Designing a nanobody against a Lysinibacillus tetratricopeptide repeat protein

How do you cover a surface that is oily in some places and charged in others? This site on a tetratricopeptide repeat protein from Lysinibacillus spreads aliphatic side chains, aromatic rings and glutamates across helices and loops. A binder has to match that shape and compensate any polar group it separates from water.

The target sequence is: MKNKAIDTMISGLKEPLTDLEKSSAFIYIGQLYVDLKEYNKASEYFHKGLKIVEHQEFYFSPNFSKIIKIFIKNEELEKATYWLENFKRRIPFDKKFSKTR

The starting binder is a 122-residue nanobody: QVQLVESGGGVVQAGGSLRLSCAASGSTDGILGMAWYRQAPGNVRRLVAAITMGIPKKNYEDSVRGRFTISRDNAENTVSLQMNSLKPEDTAIYYCNVKSLESPDLPSESSWGQGTQVTVSS

Predicted structure:
């Protein structure tokens, strides 16, 4: 079920998408891999999704805290630190970023 | 295949408020964004407000900025449009739309809801 959803979404990435849409698709794919307990793949998609928009303004999502926890669970502490620092710099734009660990 | 149901329209006096709701059902996996459009009589359908999913970003038509707020209910596949300080020129049929990776026809005309009428009297 979730593998078929992942295949569909990866195929849909061939469409012309904005950076925000492509990033959102990668985040969703990463979440499906978390559900499958495939944490290496989840981490890969989360990182790729966030890199696409790393210099753009966006609002906080509770999913960002969950993503950091996956990096830590996967023992990728440098990746976790990198994104925690990125999110910290966004607090002036959206105070809710202070909720990320 | 996504089914969209708009609600919350009605008749209101200028300066009043309405809250529109759009519920998505069916094949809701991979929704990248949701948006509100409106169509006044004799005009084309125009974007009012949009929100991306996953990486949240909101976008508004200039004429509604500061008066309308798009938001997503995290517990449901529902987006809302809070419309404050309504003006007669806001009178239109309001439509919800989604953009998704699950259809080969993205964006698809089948992603439109039936619309909800908003009428603002002076």

All structures and outcomes here come from computational predictions assessed at the interface, not from measurements. Numbering runs sequentially along each chain, without an antibody scheme. Changes always belong to the binder, whose recognition loops are CDR1, CDR2 and CDR3. Each design is built from, and compared with, the best so far: the incumbent.

1. Leu32 in CDR1 rests against target Leu17, Glu21 and Ala25. Does Leu32His compromise predicted binding? It does, and no reliable bound arrangement emerges. Histidine's polar ring is probably a poor substitute for an aliphatic side chain here.

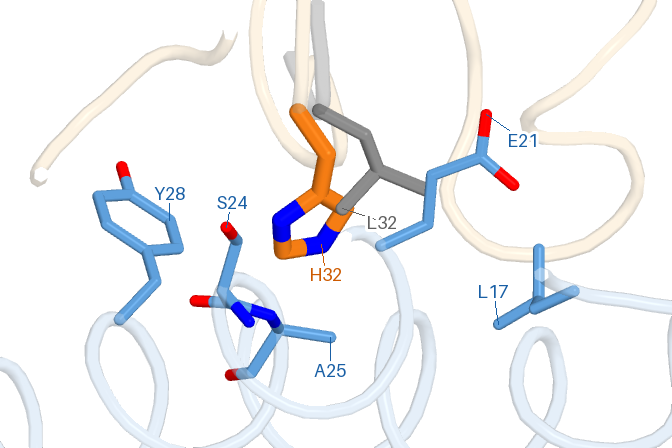
Leu32His overlaid on the earlier pose, with the old side chain gray, the new one orange, and target residues including Leu17, Glu21 and Ala25 blue. Throughout, dashed lines are the polar contacts of just the one model drawn; some don't hold up in repeat predictions, and the text doesn't count them.

2. Leu32Pro alters the same leucine, while Thr52Val and Gly54Asp alter CDR2, where Thr52 grazes target Leu20 and Gly54 grazes target Ser24 and Phe64. Is this an improvement? No, it is a predicted regression, with the binder's placement uncertain. Proline may strain the loop, or aspartate may resist burial, but the changes cannot be separated.

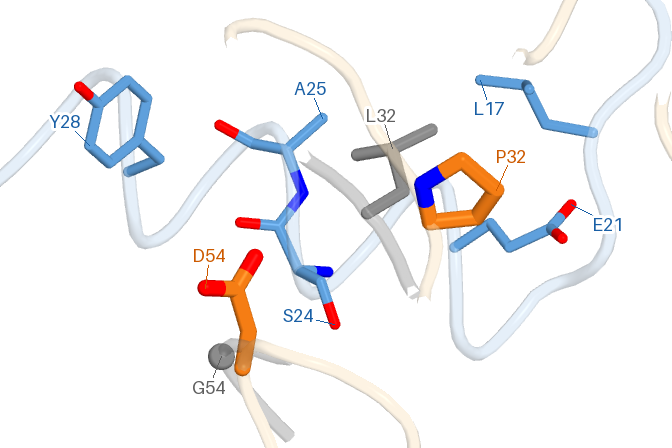
Leu32Pro and Gly54Asp overlaid on the earlier pose, near target Leu17, Glu21, Ser24 and Tyr28.

3. In CDR2, Ile55 nestles among target Leu20, Ser23, Ile27, Val53, Phe58 and Phe64. Pro56 touches target Tyr59 and Ser61, and Lys57 touches target Leu20 and hydrogen-bonds to the backbone of target Glu57. True or false: Ile55Gln, Pro56Trp and Lys57Asn together favor binding? False; they are predicted to disfavor it, and no dependable complex results. Polar glutamine in an oily pocket is one plausible cause.

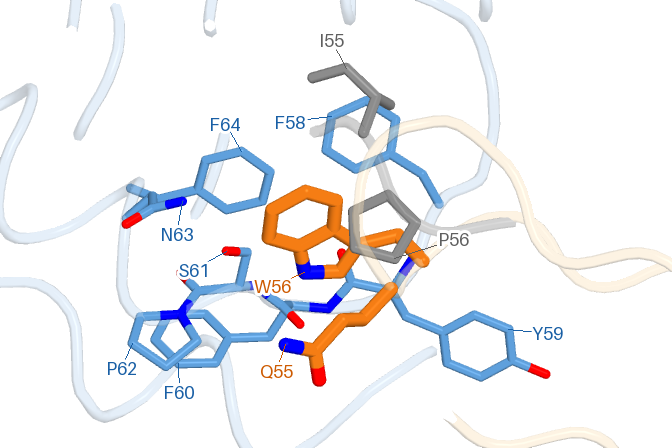
Ile55Gln and Pro56Trp overlaid on the earlier pose, beside target Phe58, Tyr59, Ser61 and Phe64.

4. Gly30 in CDR1 only brushes target Met9 and Tyr28. Can you tell whether Gly30Ile compromises binding? It does in the prediction, which leaves the docking unresolved. The loop may need glycine's small size or backbone freedom.

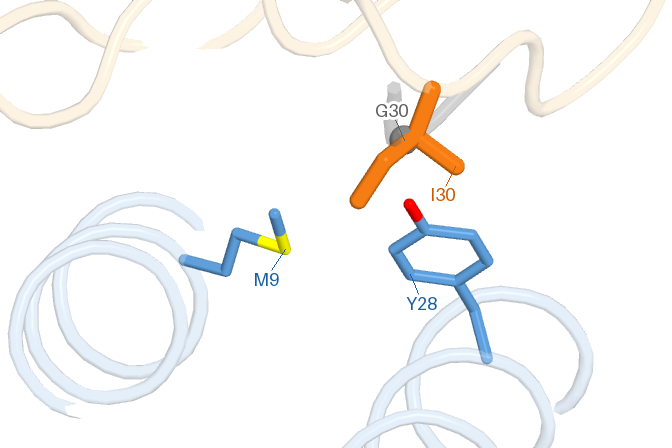
Gly30Ile beside target Met9 and Tyr28.

5. Ile55 occupies its pocket while its backbone hydrogen-bonds to target Ser24. Does Ile55Phe represent an improvement? No, computed binding regresses, and the new contacts cannot be trusted. Phenylalanine is still hydrophobic, so its bulk or shape is the likely problem.

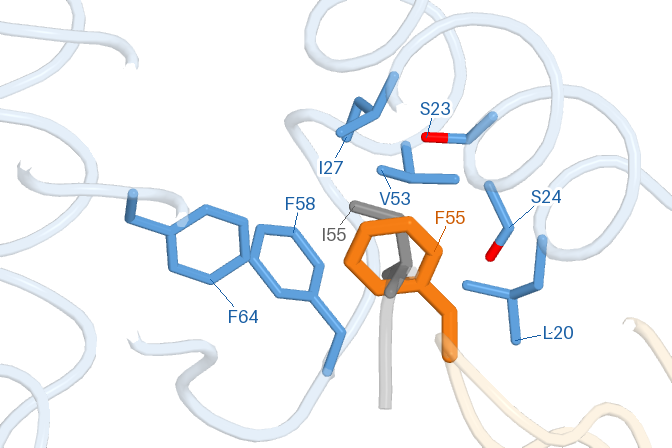
Ile55Phe among target Leu20, Ile27, Val53, Phe58 and Phe64.

6. Gly54 makes only glancing contact with target Ser24 and Phe64. True or false: Gly54Ile favors binding? True, by prediction, and this design becomes the incumbent. Ile54 lies against target Ser24, Ile27 and Tyr28, probably covering helix surface that glycine leaves bare. Binder Leu32 also reaches target Ser24 and binder Glu102 reaches target Met9, although binder Lys57 loses its hydrogen bond.

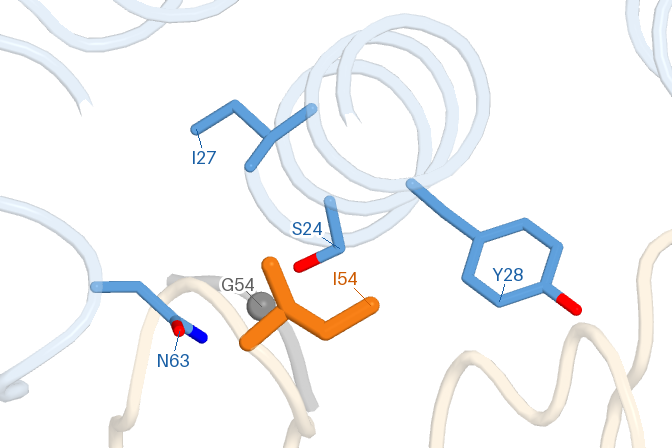
Gly54Ile with target Ser24, Ile27 and Tyr28.

7. Lys99 in CDR3 lies against target Glu21 and forms a salt bridge with it. Does Lys99Gly compromise binding? Yes, predicted binding falls sharply, with no credible placement. Losing the positive charge probably leaves the glutamate without a partner at the interface.

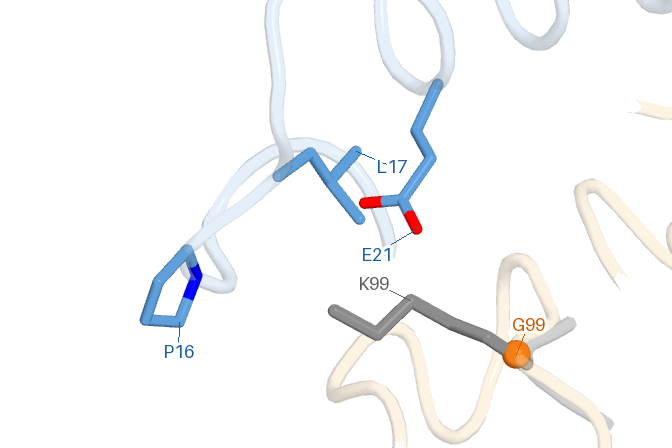
Lys99Gly overlaid on the earlier pose, near target Pro16, Leu17 and Glu21.

8. Pro56 touches target Tyr59 and Ser61, and shares a backbone-to-backbone hydrogen bond with that tyrosine. Is Pro56Gly an improvement? No, it is a large predicted regression, and the bound geometry is unclear. Glycine could make the same bond, so the likely costs are a floppier loop and lost side-chain contact.

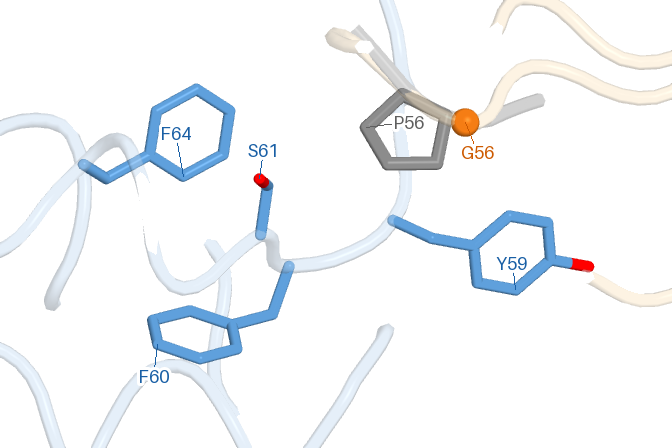
Pro56Gly beside target Tyr59, Phe60 and Ser61.

9. Gly30 skims target Met9 and Tyr28, Met53 in CDR2 skims target Ser24, and Glu102 in CDR3 rests on target Met9. True or false: Gly30Met, Met53Ser and Glu102Leu together favor binding? False; they are expected to disfavor it. Yet Met30 meets target Tyr28, Ser53 makes a backbone hydrogen bond to target Ser24, and Leu102 covers target Ala5, Thr8 and Met9. These contacts do not explain the loss.

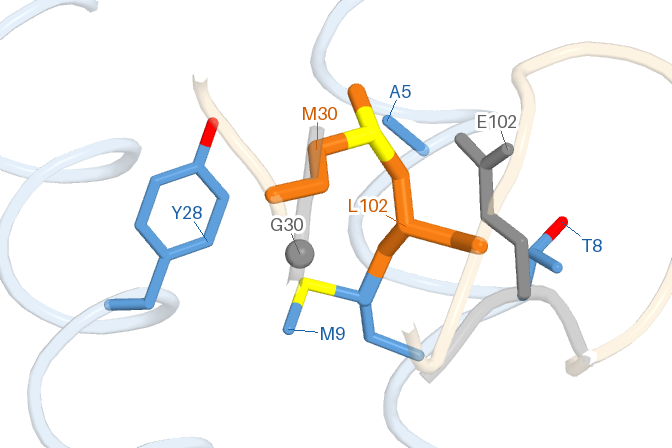
Glu102Leu and Gly30Met with target Ala5, Thr8, Met9 and Tyr28.

10. Ile54 sits on target Ser24, Ile27 and Tyr28, while Asp105 in CDR3 just reaches target Glu15. Do Ile54Leu and Asp105Asn compromise binding? No, modelled binding is about the same, and the incumbent stays. Leu54 keeps the same partners, Asn105 grazes target Glu15 and Pro16, and binder Ile55 loses target Val53. Either aliphatic side chain seems to serve at position 54.

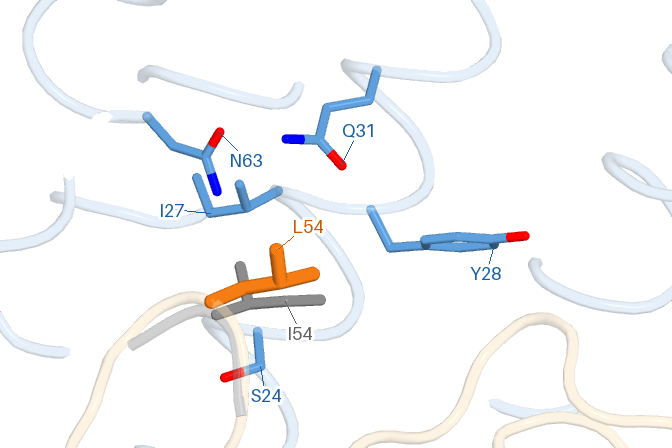
Ile54Leu with target Ser24, Ile27 and Tyr28.

11. Asp29 in CDR1 brushes target Met9 and Tyr28, Lys57 leans on target Leu20, and Lys58 lightly touches target Tyr59. Do Asp29Glu, Lys57Glu and Lys58Leu bring an improvement? No, the prediction is far worse and offers no reliable structure. Making CDR2 more negative near target Glu57 may contribute, though no change is isolated.

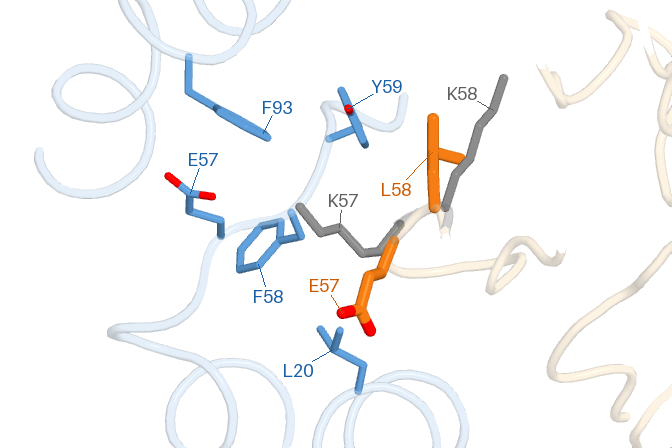
Binder changes Lys57Glu and Lys58Leu near target Leu20, Glu57 and Tyr59.

12. Asp29 lies at the fringe of target Met9 and Tyr28, and Pro56 sits against target Tyr59 and Ser61. True or false: Asp29Tyr with Pro56Tyr favors binding? False; predicted binding weakens. Tyr29 contacts target Ala5 and Met9, while binder Glu102 loses that methionine. Tyr56 keeps the backbone bond and contact with target Tyr59 but loses target Ser61. The rings may cost more in fit than they add.

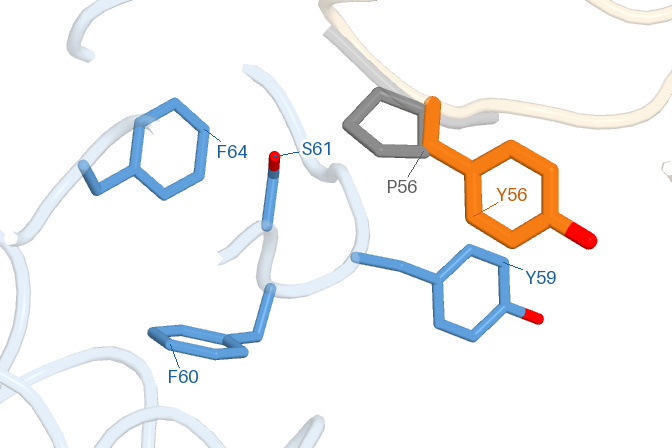
Pro56Tyr beside target Tyr59, Phe60 and Ser61.

13. Asp29 and Gly30 graze target Met9 and Tyr28, and Lys99 pairs with target Glu21. Do Asp29Leu, Gly30Val and Lys99Tyr compromise binding? Yes, severely in the prediction, which cannot settle on a complex. The missing salt bridge is the leading suspect, given the effect of Lys99Gly alone.

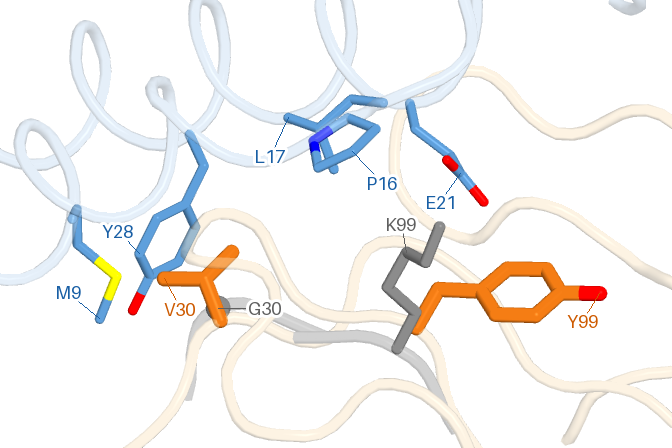
Lys99Tyr and Gly30Val overlaid on the earlier pose, near target Met9, Leu17, Glu21 and Tyr28.

14. Asp29 skims target Met9 and Tyr28, Ile55 fills the pocket by target Phe58 and Phe64, and Lys99 bridges to target Glu21. Does combining Asp29Glu, Ile55Val and Lys99Phe improve binding? No, it gives a steep computed regression and no trustworthy contacts. Losing lysine's charge could account for this, so we learn little about valine.

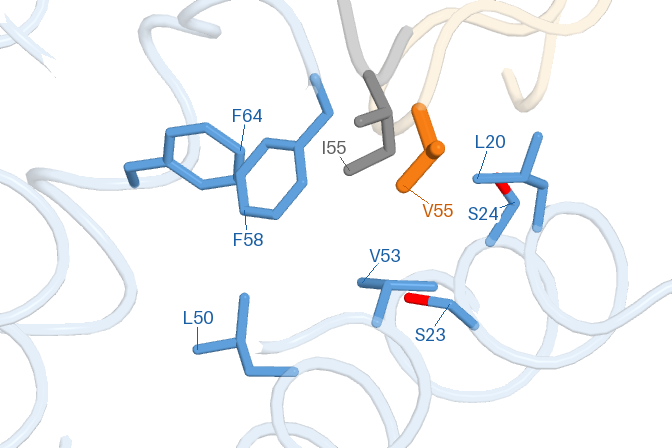
Ile55Val among target Leu20, Ser23, Val53, Phe58 and Phe64.

15. Leu32 contacts target Leu17, Glu21, Ser24 and Ala25. True or false: Leu32Phe favors binding? False; modelled binding declines. Phe32 keeps those partners, but binder Leu101 loses target Gly12, and binder Asp105 comes close to the like-charged target Glu15. The ring may nudge the neighboring interface out of alignment.

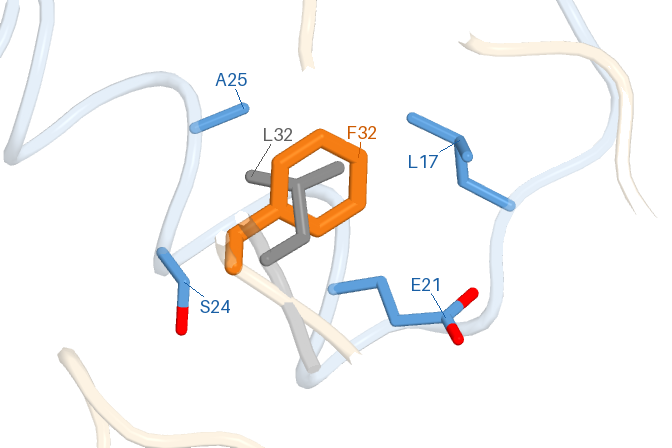
Leu32Phe with target Leu17, Glu21, Ser24 and Ala25.

16. Pro56 lies along the target loop carrying Tyr59 and Ser61. Does Pro56Val compromise binding? No, predicted binding is about level, so the incumbent remains. Val56 retains the backbone bond and contact with target Tyr59, though not Ser61, and binder Ile55 loses target Leu20. Compact, branched valine may restrain the backbone enough to stand in for proline.

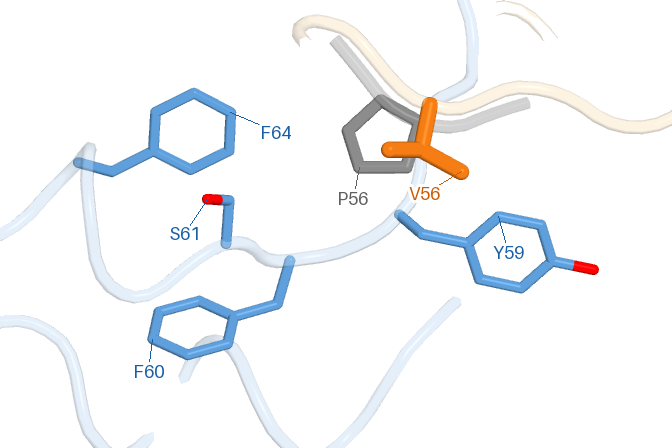
Pro56Val beside target Tyr59, Phe60 and Ser61.

17. Leu32 sits on target Leu17, Glu21, Ser24 and Ala25, Pro56 meets target Tyr59 and Ser61, and Pro104 in CDR3 brushes target Gly12 and Glu15. Are Leu32Phe, Pro56Ser and Pro104Leu an improvement? No, they are a predicted regression. Phe32 trades target Leu17 for Met9, Ser56 holds target Tyr59 but not Ser61, and Leu104 contacts target Met9 and Gly12. Neighboring contacts also rearrange. Leu32Phe, unfavorable alone, probably contributes.

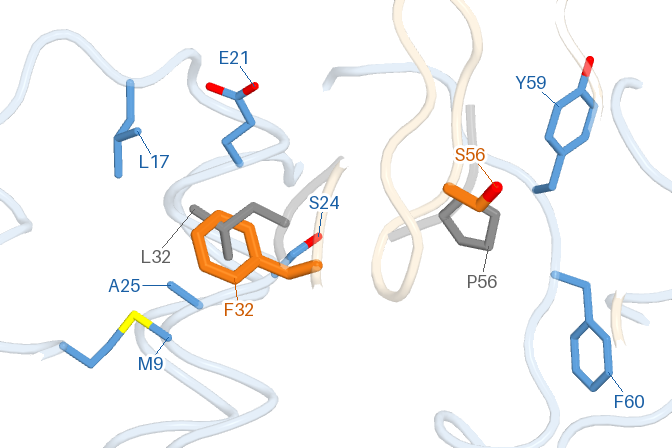
Leu32Phe and Pro56Ser with target Met9, Glu21, Ala25 and Tyr59.

18. Asp29 hardly engages target Met9 and Tyr28, and Ser108 in CDR3 has no consistent partner. True or false: Asp29Ser with Ser108Val favors binding? True, and the predicted gain is large, so both changes join the incumbent. Ser29 hydrogen-bonds to target Tyr28, and Val108 settles on target Met9 and Leu17. The binder shifts: its Leu101 trades target Gly12 for Tyr28, its Ile55 loses target Val53, and its Glu102 loses target Met9. Both the hydrogen bond and the oily contact may help, in unknown shares.

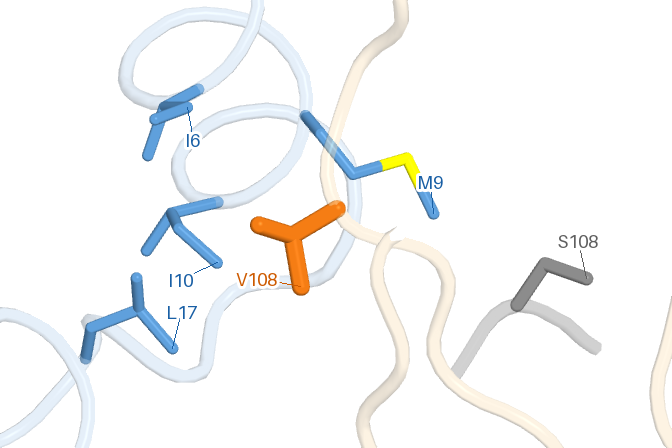
Ser108Val near target Ile6, Met9, Ile10 and Leu17, with the earlier binder overlaid on the variant's pose.

19. Gly33 in CDR1 has no lasting contact, Ile55 touches target Leu20, Ser23, Ile27, Phe58 and Phe64, and Lys57 rests on target Leu20 and Glu57. Do Gly33Arg, Ile55Val and Lys57Gly compromise binding? They don't; they strengthen predicted binding, and all are kept. Arg33 forms salt bridges with target Glu15 and Glu21. Val55 retains target Ser23, Phe58 and Phe64 and the backbone bond to Ser24, while Gly57 only skims target Leu20 and Tyr59. The charge pairing plausibly outweighs the lost packing, though arginine is never tested alone.

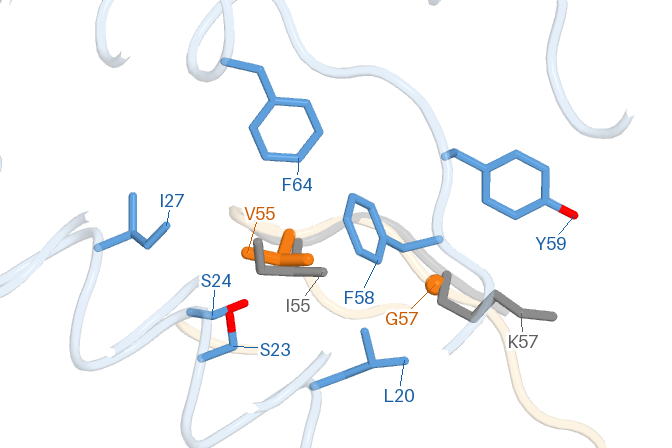
Ile55Val and Lys57Gly with target Leu20, Ser23, Phe58, Tyr59 and Phe64.

The best design overall carries Asp29Ser, Gly33Arg, Gly54Ile, Ile55Val, Lys57Gly and Ser108Val. It is predicted to bind far better than the start, with a confidently modelled interface.

Its sequence is: QVQLVESGGGVVQAGGSLRLSCAASGSTSGILRMAWYRQAPGNVRRLVAAITMIVPGKNYEDSVRGRFTISRDNAENTVSLQMNSLKPEDTAIYYCNVKSLESPDLPVESSWGQGTQVTVSS

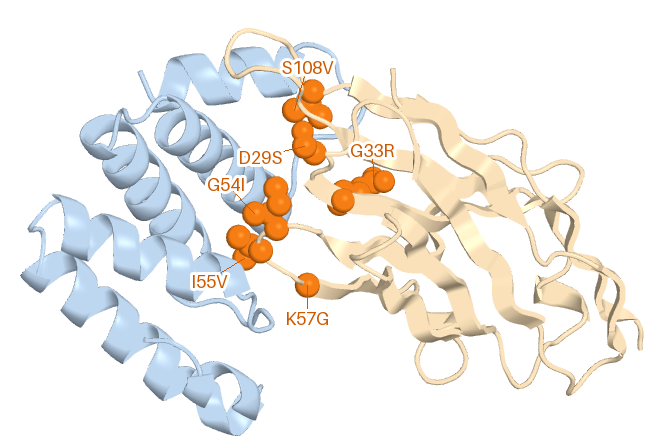
The whole final complex, with the target pale blue, the binder pale orange, and side chains that differ from the start as orange spheres.

So what does this target want? The predictions favor positive charge facing target Glu15 and Glu21, supplied in the final design by binder Lys99 and Arg33, with a hydrogen bond from framework Tyr37 to target Glu15. The evidence is firmest for Lys99, since every design without it fares far worse.

Around those charges, the predictions favor aliphatic side chains on the binder: leucine at 32, isoleucine or leucine at 54 against the target helix, and isoleucine or valine at 55 beside the target's phenylalanines. Position 56 suits proline or valine, with its backbone bonded to target Tyr59. Binder Leu101 and Val108 cover the area around target Met9, and Val108 is favored together with Ser29, a small hydrogen-bonding partner for target Tyr28.

The predictions argue against rings at binder positions 32 and 55, glycine at 56, and larger residues in place of Gly30. Added bulk appears to help only where the target has room and matching chemistry for it.